The binder covers a surface of bacterial glutathione peroxidase made mostly of loops, where exposed aromatic side chains lie among lysines and arginines. The starting design is a 76-residue minibinder with three helices and an acidic tail. All structures and outcomes here are computed rather than measured, with each mutation's effect inferred from a prediction of the complex.

Target sequence: MDGTPIHLSAFKGKKILLVNTASKCGFTPQLEDLQEMHRKYANQLVIIGFPSNEFAAQDPGSNTEIEGFCKKNYGVDFILSEKINVKKNDLQHPVYRWLTQKTLNQFKNSRVLWNFQKYLISENGELVKIIRPWRSPKCKFILQWLDSK

Starting binder: DLLAGFSPPLRRKMRRMLRFIDRLAKKMSPAQARDLYMMYFRIVADARGSGDKAPEVADEYGLDADDEDDLDDDDQ

Here is the predicted structure of the unmutated complex.
Amino acid sequence: MDGTPIHLSAFKGKKILLVNTASKCGFTPQLEDLQEMHRKYANQLVIIGFPSNEFAAQDPGSNTEIEGFCKKNYGVDFILSEKINVKKNDLQHPVYRWLTQKTLNQFKNSRVLWNFQKYLISENGELVKIIRPWRSPKCKFILQWLDSK
Amino acid sequence: DLLAGFSPPLRRKMRRMLRFIDRLAKKMSPAQARDLYMMYFRIVADARGSGDKAPEVADEYGLDADDEDDLDDDDQ
Repeated sequence: MDGTPIHLSAFKGKKILLVNTASKCGFTPQLEDLQEMHRKYANQLVIIGFPSNEFAAQDPGSNTEIEGFCKKNYGVDFILSEKINVKKNDLQHPVYRWLTQKTLNQFKNSRVLWNFQKYLISENGELVKIIRPWRSPKCKFILQWLDSK
Repeated sequence: DLLAGFSPPLRRKMRRMLRFIDRLAKKMSPAQARDLYMMYFRIVADARGSGDKAPEVADEYGLDADDEDDLDDDDQ
């Protein structure tokens, strides 16, 4: 009832794309494509970005600076959380604890490889796919997934 | 030697992963390639820091058949 992920349960009935972000990464330009998808698929897709400084300290700014950077440089207006921890340790955010442990997500055990790893969650709240950092947010799998019922 | 001290099976797994990253990086910008190599070095470091758990940690980072497909140009 009052469990994690509180924010995800608010979006039941829509597909959800979760992505850990950084402002100073070679993959940071993916924010542009994510914003384009946010606009194009607004009726069926929720995108949630989770800033993290854990991969080579590539997101060192304050939450305000990170939000301002994303808005100014990439026009981001999809949901951005405060900066969190996504790596496996005692400080890992509850959403990422769920995403990475098969006993919780019923899909697979995994680790976040780098900035911009994406997780696809069905309308029913099920984890269905992990999309690696180097894959475009507009890759064939994601586009086909958005078109499927 | 970056992989010193890992068992032979783990060294083979880590070398396979590096070969994958080498091929992938050839399709990337310099900045993206740099991030891919930093990713690899972190994976190795995490495995080393896990002591006897290193094989399990490496498996949790493991590449799968879908990852191998990324070496083909299947993005439009």

The binder's first helix rests on target Trp134, and its second lies across target Phe27, Leu113 and Trp114. The third meets target Arg111, and the tail pairs with basic residues nearby. Each mutant is built from, and compared with, the current lead, which at first is the starting design.

## Mutant 1

Leu24Ala with Met38Leu is predicted to be severely damaging. In helix 1, Leu24 lies against target Trp134, whereas alanine meets target Phe27 in a shifted pose. In helix 2, leucine loses the hold Met38 has on target Ala56 and Trp114. Weaker packing on both tryptophans is a plausible cause, though the two effects cannot be separated.

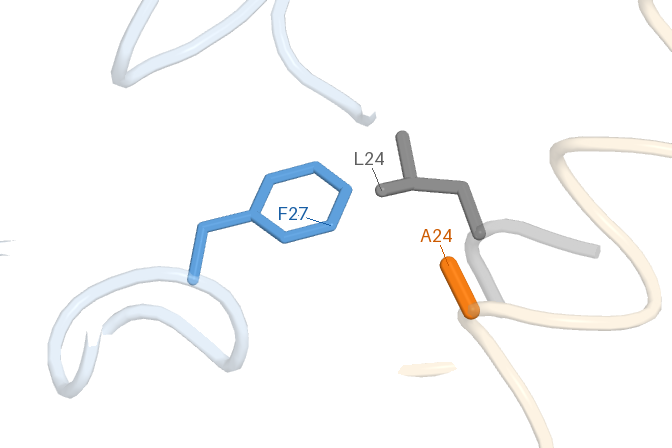
Leu24Ala near target Phe27, with the old binder overlaid on the new pose, the old side chain gray, the new one orange and the target blue. The close-ups each come from a single predicted structure, whose polar contacts are dashed; the text counts only contacts that most of the models share.

## Mutant 2

Gln32Tyr and Asp70Phe together leave computed binding about level. In helix 2, tyrosine gives up glutamine's contact with target Gly26, keeps Phe27, and adds Trp134 and a hydrogen bond to Gln30. In the tail, phenylalanine still touches target Trp134 but cannot keep the salt bridge to target Arg135. Gains and losses may cancel, and the pair is not kept.

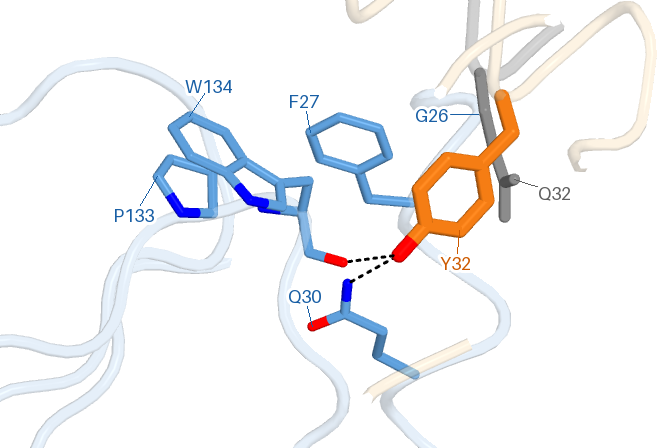
Gln32Tyr among target Gly26, Phe27, Gln30 and Trp134.

## Mutant 3

Asp70Met is predicted to be tolerated, with no gain to carry forward. Methionine stays against target Trp134 but loses the aspartate's hydrogen bond to it and the salt bridge to target Arg135. These polar links seem to be worth little, perhaps because water competes for them.

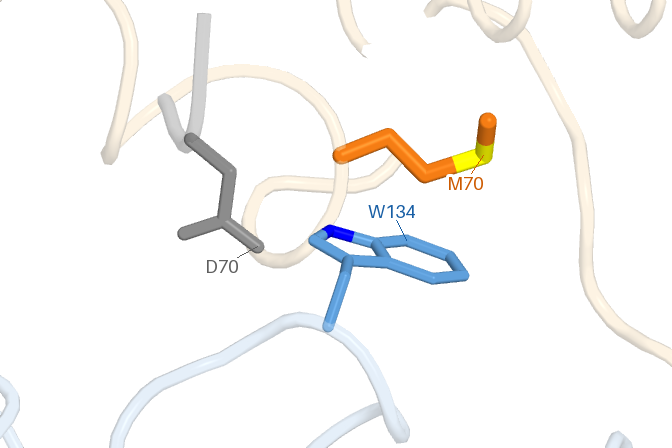
Asp70Met beside target Trp134, with the old binder overlaid on the new pose.

## Mutant 4

With Arg42Met and Tyr61Phe, computed binding hardly moves, so the current lead stands. In helix 2, methionine covers target Phe55 and Trp114 as arginine does, without placing a positive charge near target Lys87. In helix 3, phenylalanine retains tyrosine's contacts with target Arg111 and Leu113, suggesting that the hydroxyl is dispensable.

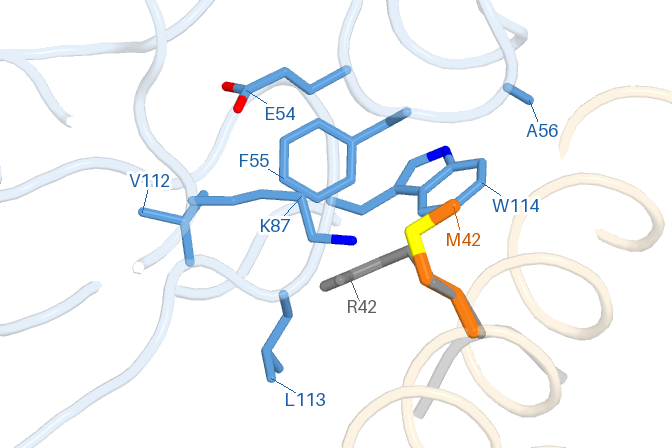
Arg42Met near target Phe55, Lys87 and Trp114.

## Mutant 5

Val57Ala sends computed binding down and is dropped. Valine in helix 3 leans on target Arg111, with which alanine makes no stable contact. Arginine has a hydrocarbon stem as well as a charge, and valine probably helps to bury it.

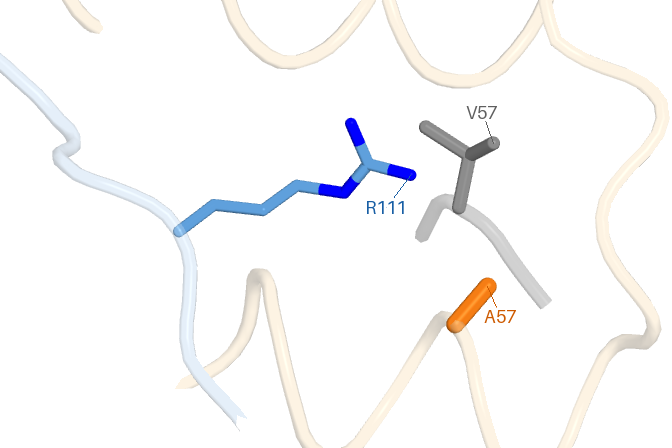
Val57Ala beside target Arg111.

## Mutant 6

Arg42His with Asp75Leu is predicted to be advantageous, and this mutant becomes the current lead. Histidine keeps target Phe55 and Trp114 and now also lies against target Lys87. A mostly neutral ring may suit this aromatic, positive patch, although charge relief cannot be the whole explanation, since methionine offered that too. Tail position 75 only grazes the target before and after, and neither mutation is tested alone.

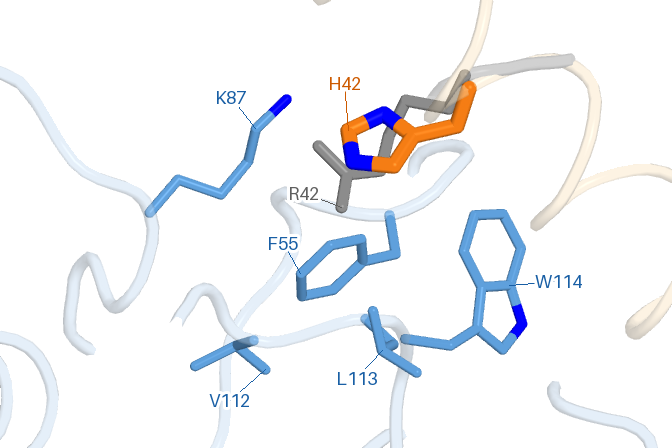
Arg42His among target Phe55, Lys87 and Trp114.

## Mutant 7

Asp73Gly makes no real difference to computed binding and is not adopted. The tail loses a salt bridge to target Arg135 and a hydrogen bond to the backbone of target Lys140. Binder Asp74 gains a backbone hydrogen bond with target Ser136, so the flexible tail may simply compensate.

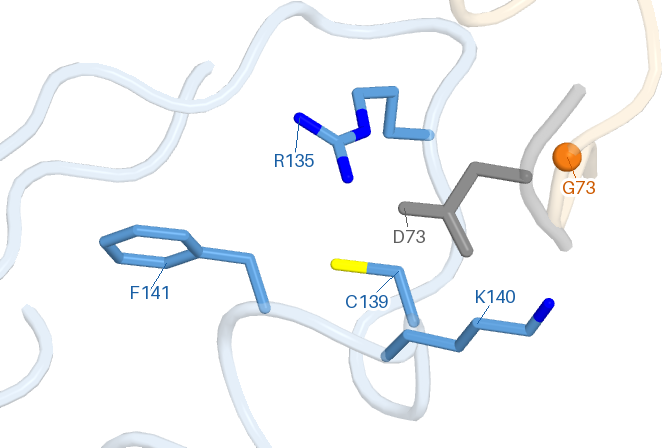
Asp73Gly near target Arg135 and Lys140.

## Mutant 8

Asp35Asn is predicted to be damaging, leaving the current lead in place. From helix 2, aspartate hydrogen-bonds to target Gln58, Trp114 and the Gly26 backbone. Asparagine is almost the same size but keeps only the bond to Trp114. The site apparently favors a carboxylate, whose oxygens can both accept hydrogen bonds.

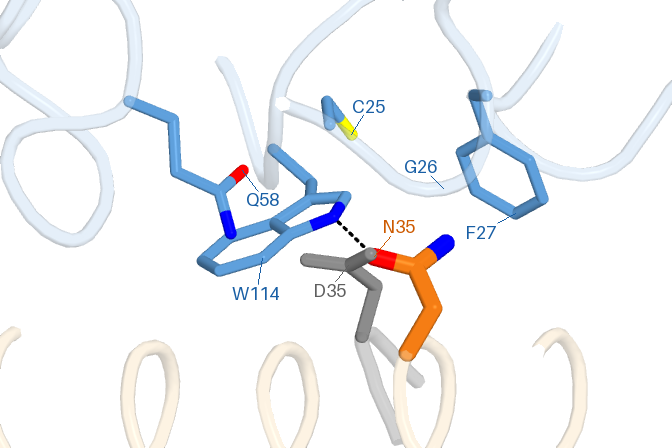
Asp35Asn among target Gly26, Gln58 and Trp114.

## Mutant 9

Computed binding goes down steeply with Phe20Pro and Glu60Ile, and both are discarded. Proline loses phenylalanine's contact with target Trp134 and may distort helix 1. In helix 3, isoleucine cannot replace glutamate's salt bridges to target Lys88 and Arg111, and the backbone hydrogen bond to Arg111 also goes. The pose shifts, and either mutation could be responsible.

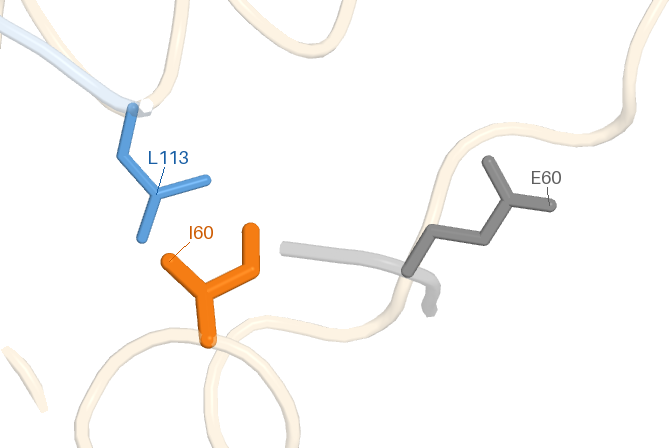
Glu60Ile near target Leu113, with the old binder overlaid on the new pose.

## Mutant 10

The combination of Asp46Glu and Tyr61Phe is predicted to be tolerated but earns no place in the current lead. Aspartate in helix 2 scarcely reaches target Lys87 and Arg111, while the longer glutamate forms salt bridges with both. Phenylalanine again preserves the ring's contacts. Extra ion pairs evidently do not guarantee a gain.

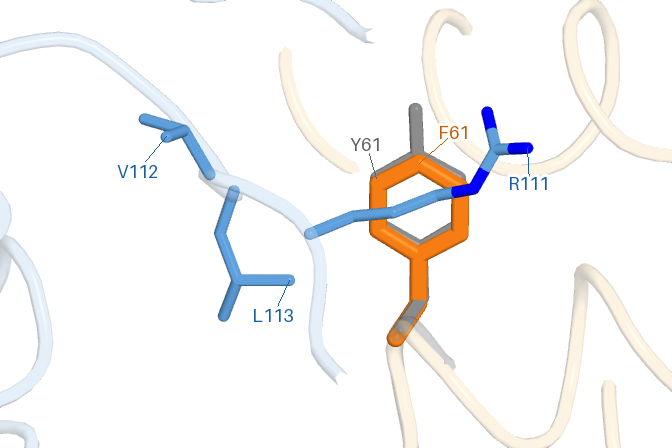
Tyr61Phe against target Arg111 and Leu113.

## Mutant 11

Leu24His plus Tyr61Ile lowers computed binding and is set aside. The more polar histidine loses leucine's contact with target Trp134. Isoleucine keeps target Leu113 but loses Arg111, as does binder Val57. Position 61 may need a flat ring, though the change at 24 could also explain the decline.

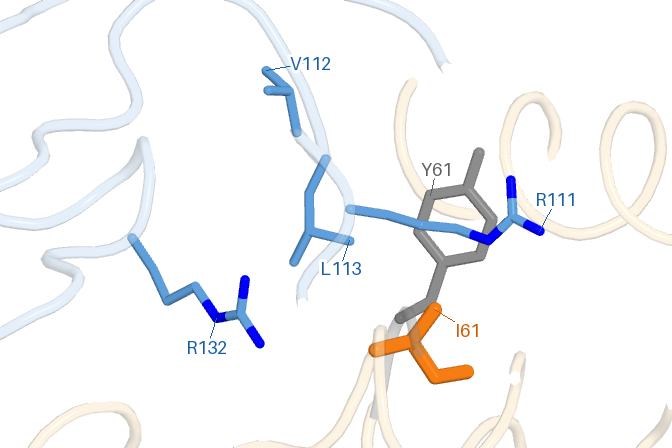
Tyr61Ile near target Arg111 and Leu113.

## Mutant 12

Asp70Met is tried again, now in the design carrying His42 and Leu75. Computed binding goes up, making this the current lead. The links to target Trp134 and Arg135 disappear, and methionine makes no lasting contact of its own. Farther along the tail, Asp74 bonds to the backbone of target Ser136, and Gln76 reaches target Gln30 and Asp33. The benefit probably comes from this rearrangement and, given the earlier neutral result, depends on the surrounding sequence.

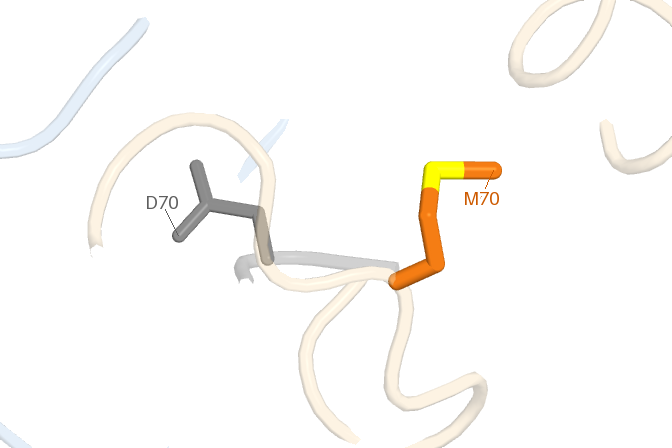
Asp70Met, with the old binder overlaid on the new pose and no target residue close enough to draw.

## Mutant 13

Met28Arg is predicted to be damaging and is not retained. In the loop after helix 1, methionine rests on target Trp134, whereas arginine hydrogen-bonds to that residue's backbone. Binder Asp74 also loses its links to target Arg135, Ser136 and Cys139. A polar bond seems a poor exchange for nonpolar cover here.

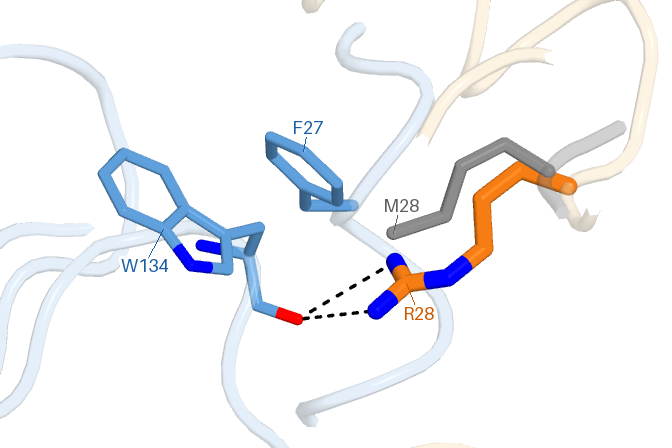
Met28Arg near target Phe27 and Trp134.

## Mutant 14

Repeating Val57Ala in the current lead again brings computed binding down, so valine stays. Its contact with target Arg111 vanishes, and a new salt bridge from binder Asp46 to that arginine does not make up for it. The same loss in two backgrounds strengthens the case for nonpolar bulk here.

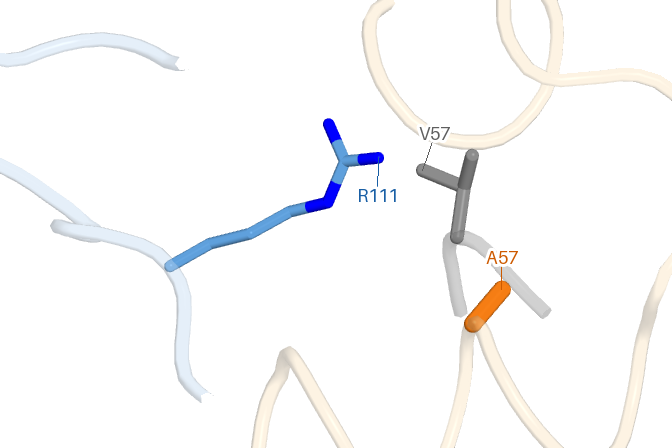
Val57Ala next to target Arg111.

## Mutant 15

For Gln32Glu the predicted effect is damaging, and glutamine is kept. Glutamate holds target Phe27 but loses Gly26. Tyrosine also lost Gly26, in a tolerated pair, so the likelier problem is a negative charge beside an aromatic ring with no salt-bridge partner.

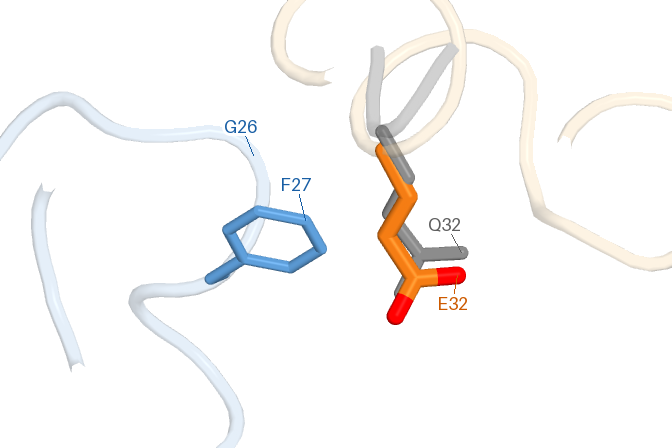
Gln32Glu beside target Gly26 and Phe27.

## Mutant 16

Val57Asn and Leu63Glu drive computed binding far down, and neither is carried forward. Asparagine loses valine's contact with target Arg111. Just past helix 3, glutamate loses leucine's packing on target Arg132 and Trp134, and neighboring binder Gly62 and Asp64 lose their polar links. Both sites probably prefer hydrophobic side chains despite the nearby positive charges, though their shares of the loss are unknown.

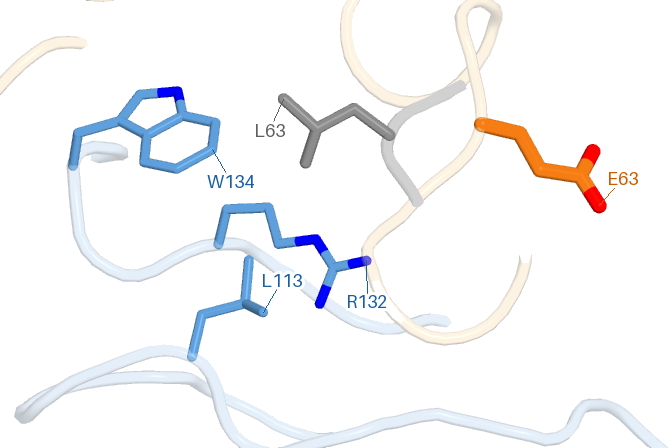
Leu63Glu near target Leu113, Arg132 and Trp134.

## Mutant 17

Met38Ser is predicted to be damaging, so methionine remains. Both side chains touch target Trp114, and the contacts alone do not explain the decline. Serine may cover less of the ring or support helix 2 less well.

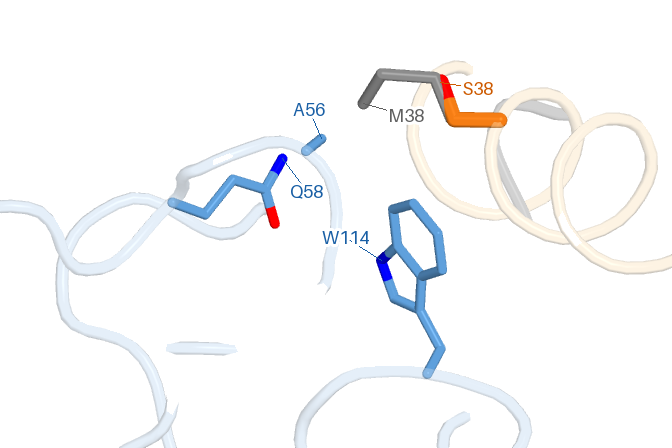
Met38Ser near target Ala56, Gln58 and Trp114.

## What the target favors

The best design is mutant 12, which carries Arg42His, Asp70Met and Asp75Leu. Its predicted binding is far better than the starting design's, and its modelled interface is confident.

Final binder: DLLAGFSPPLRRKMRRMLRFIDRLAKKMSPAQARDLYMMYFHIVADARGSGDKAPEVADEYGLDADDEDMLDDDLQ

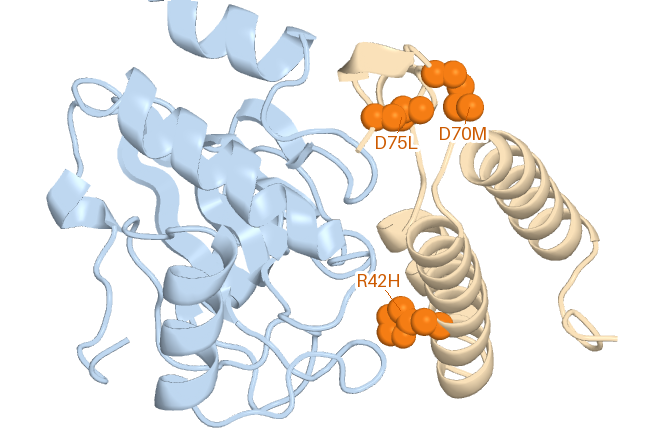
The final complex, with the target pale blue, the binder pale orange and the side chains that differ from the start as orange spheres.

The predictions favor hydrophobic cover for the target's two tryptophans. Binder Phe20, Leu24, Met28, Leu36 and Leu63 surround target Trp134, Met38 lies on Trp114, and Met39 spans both. Only positions 28 and 38 among these are tested singly. Target Arg111 also seems to want packing, from valine at binder position 57 and an aromatic ring at 61.

The favored polar residues are specific: a carboxylate at binder position 35 and a neutral side chain at 32. Glu60 is worth keeping for its salt bridges to target Lys88 and Arg111, as is His42 beside target Lys87, though the evidence for each comes from paired mutations. The tail is more forgiving, and position 70 can do better without its charge.

The predictions argue against shrinking the packing residues or making them polar, and against counting on extra salt bridges just because the target surface is basic.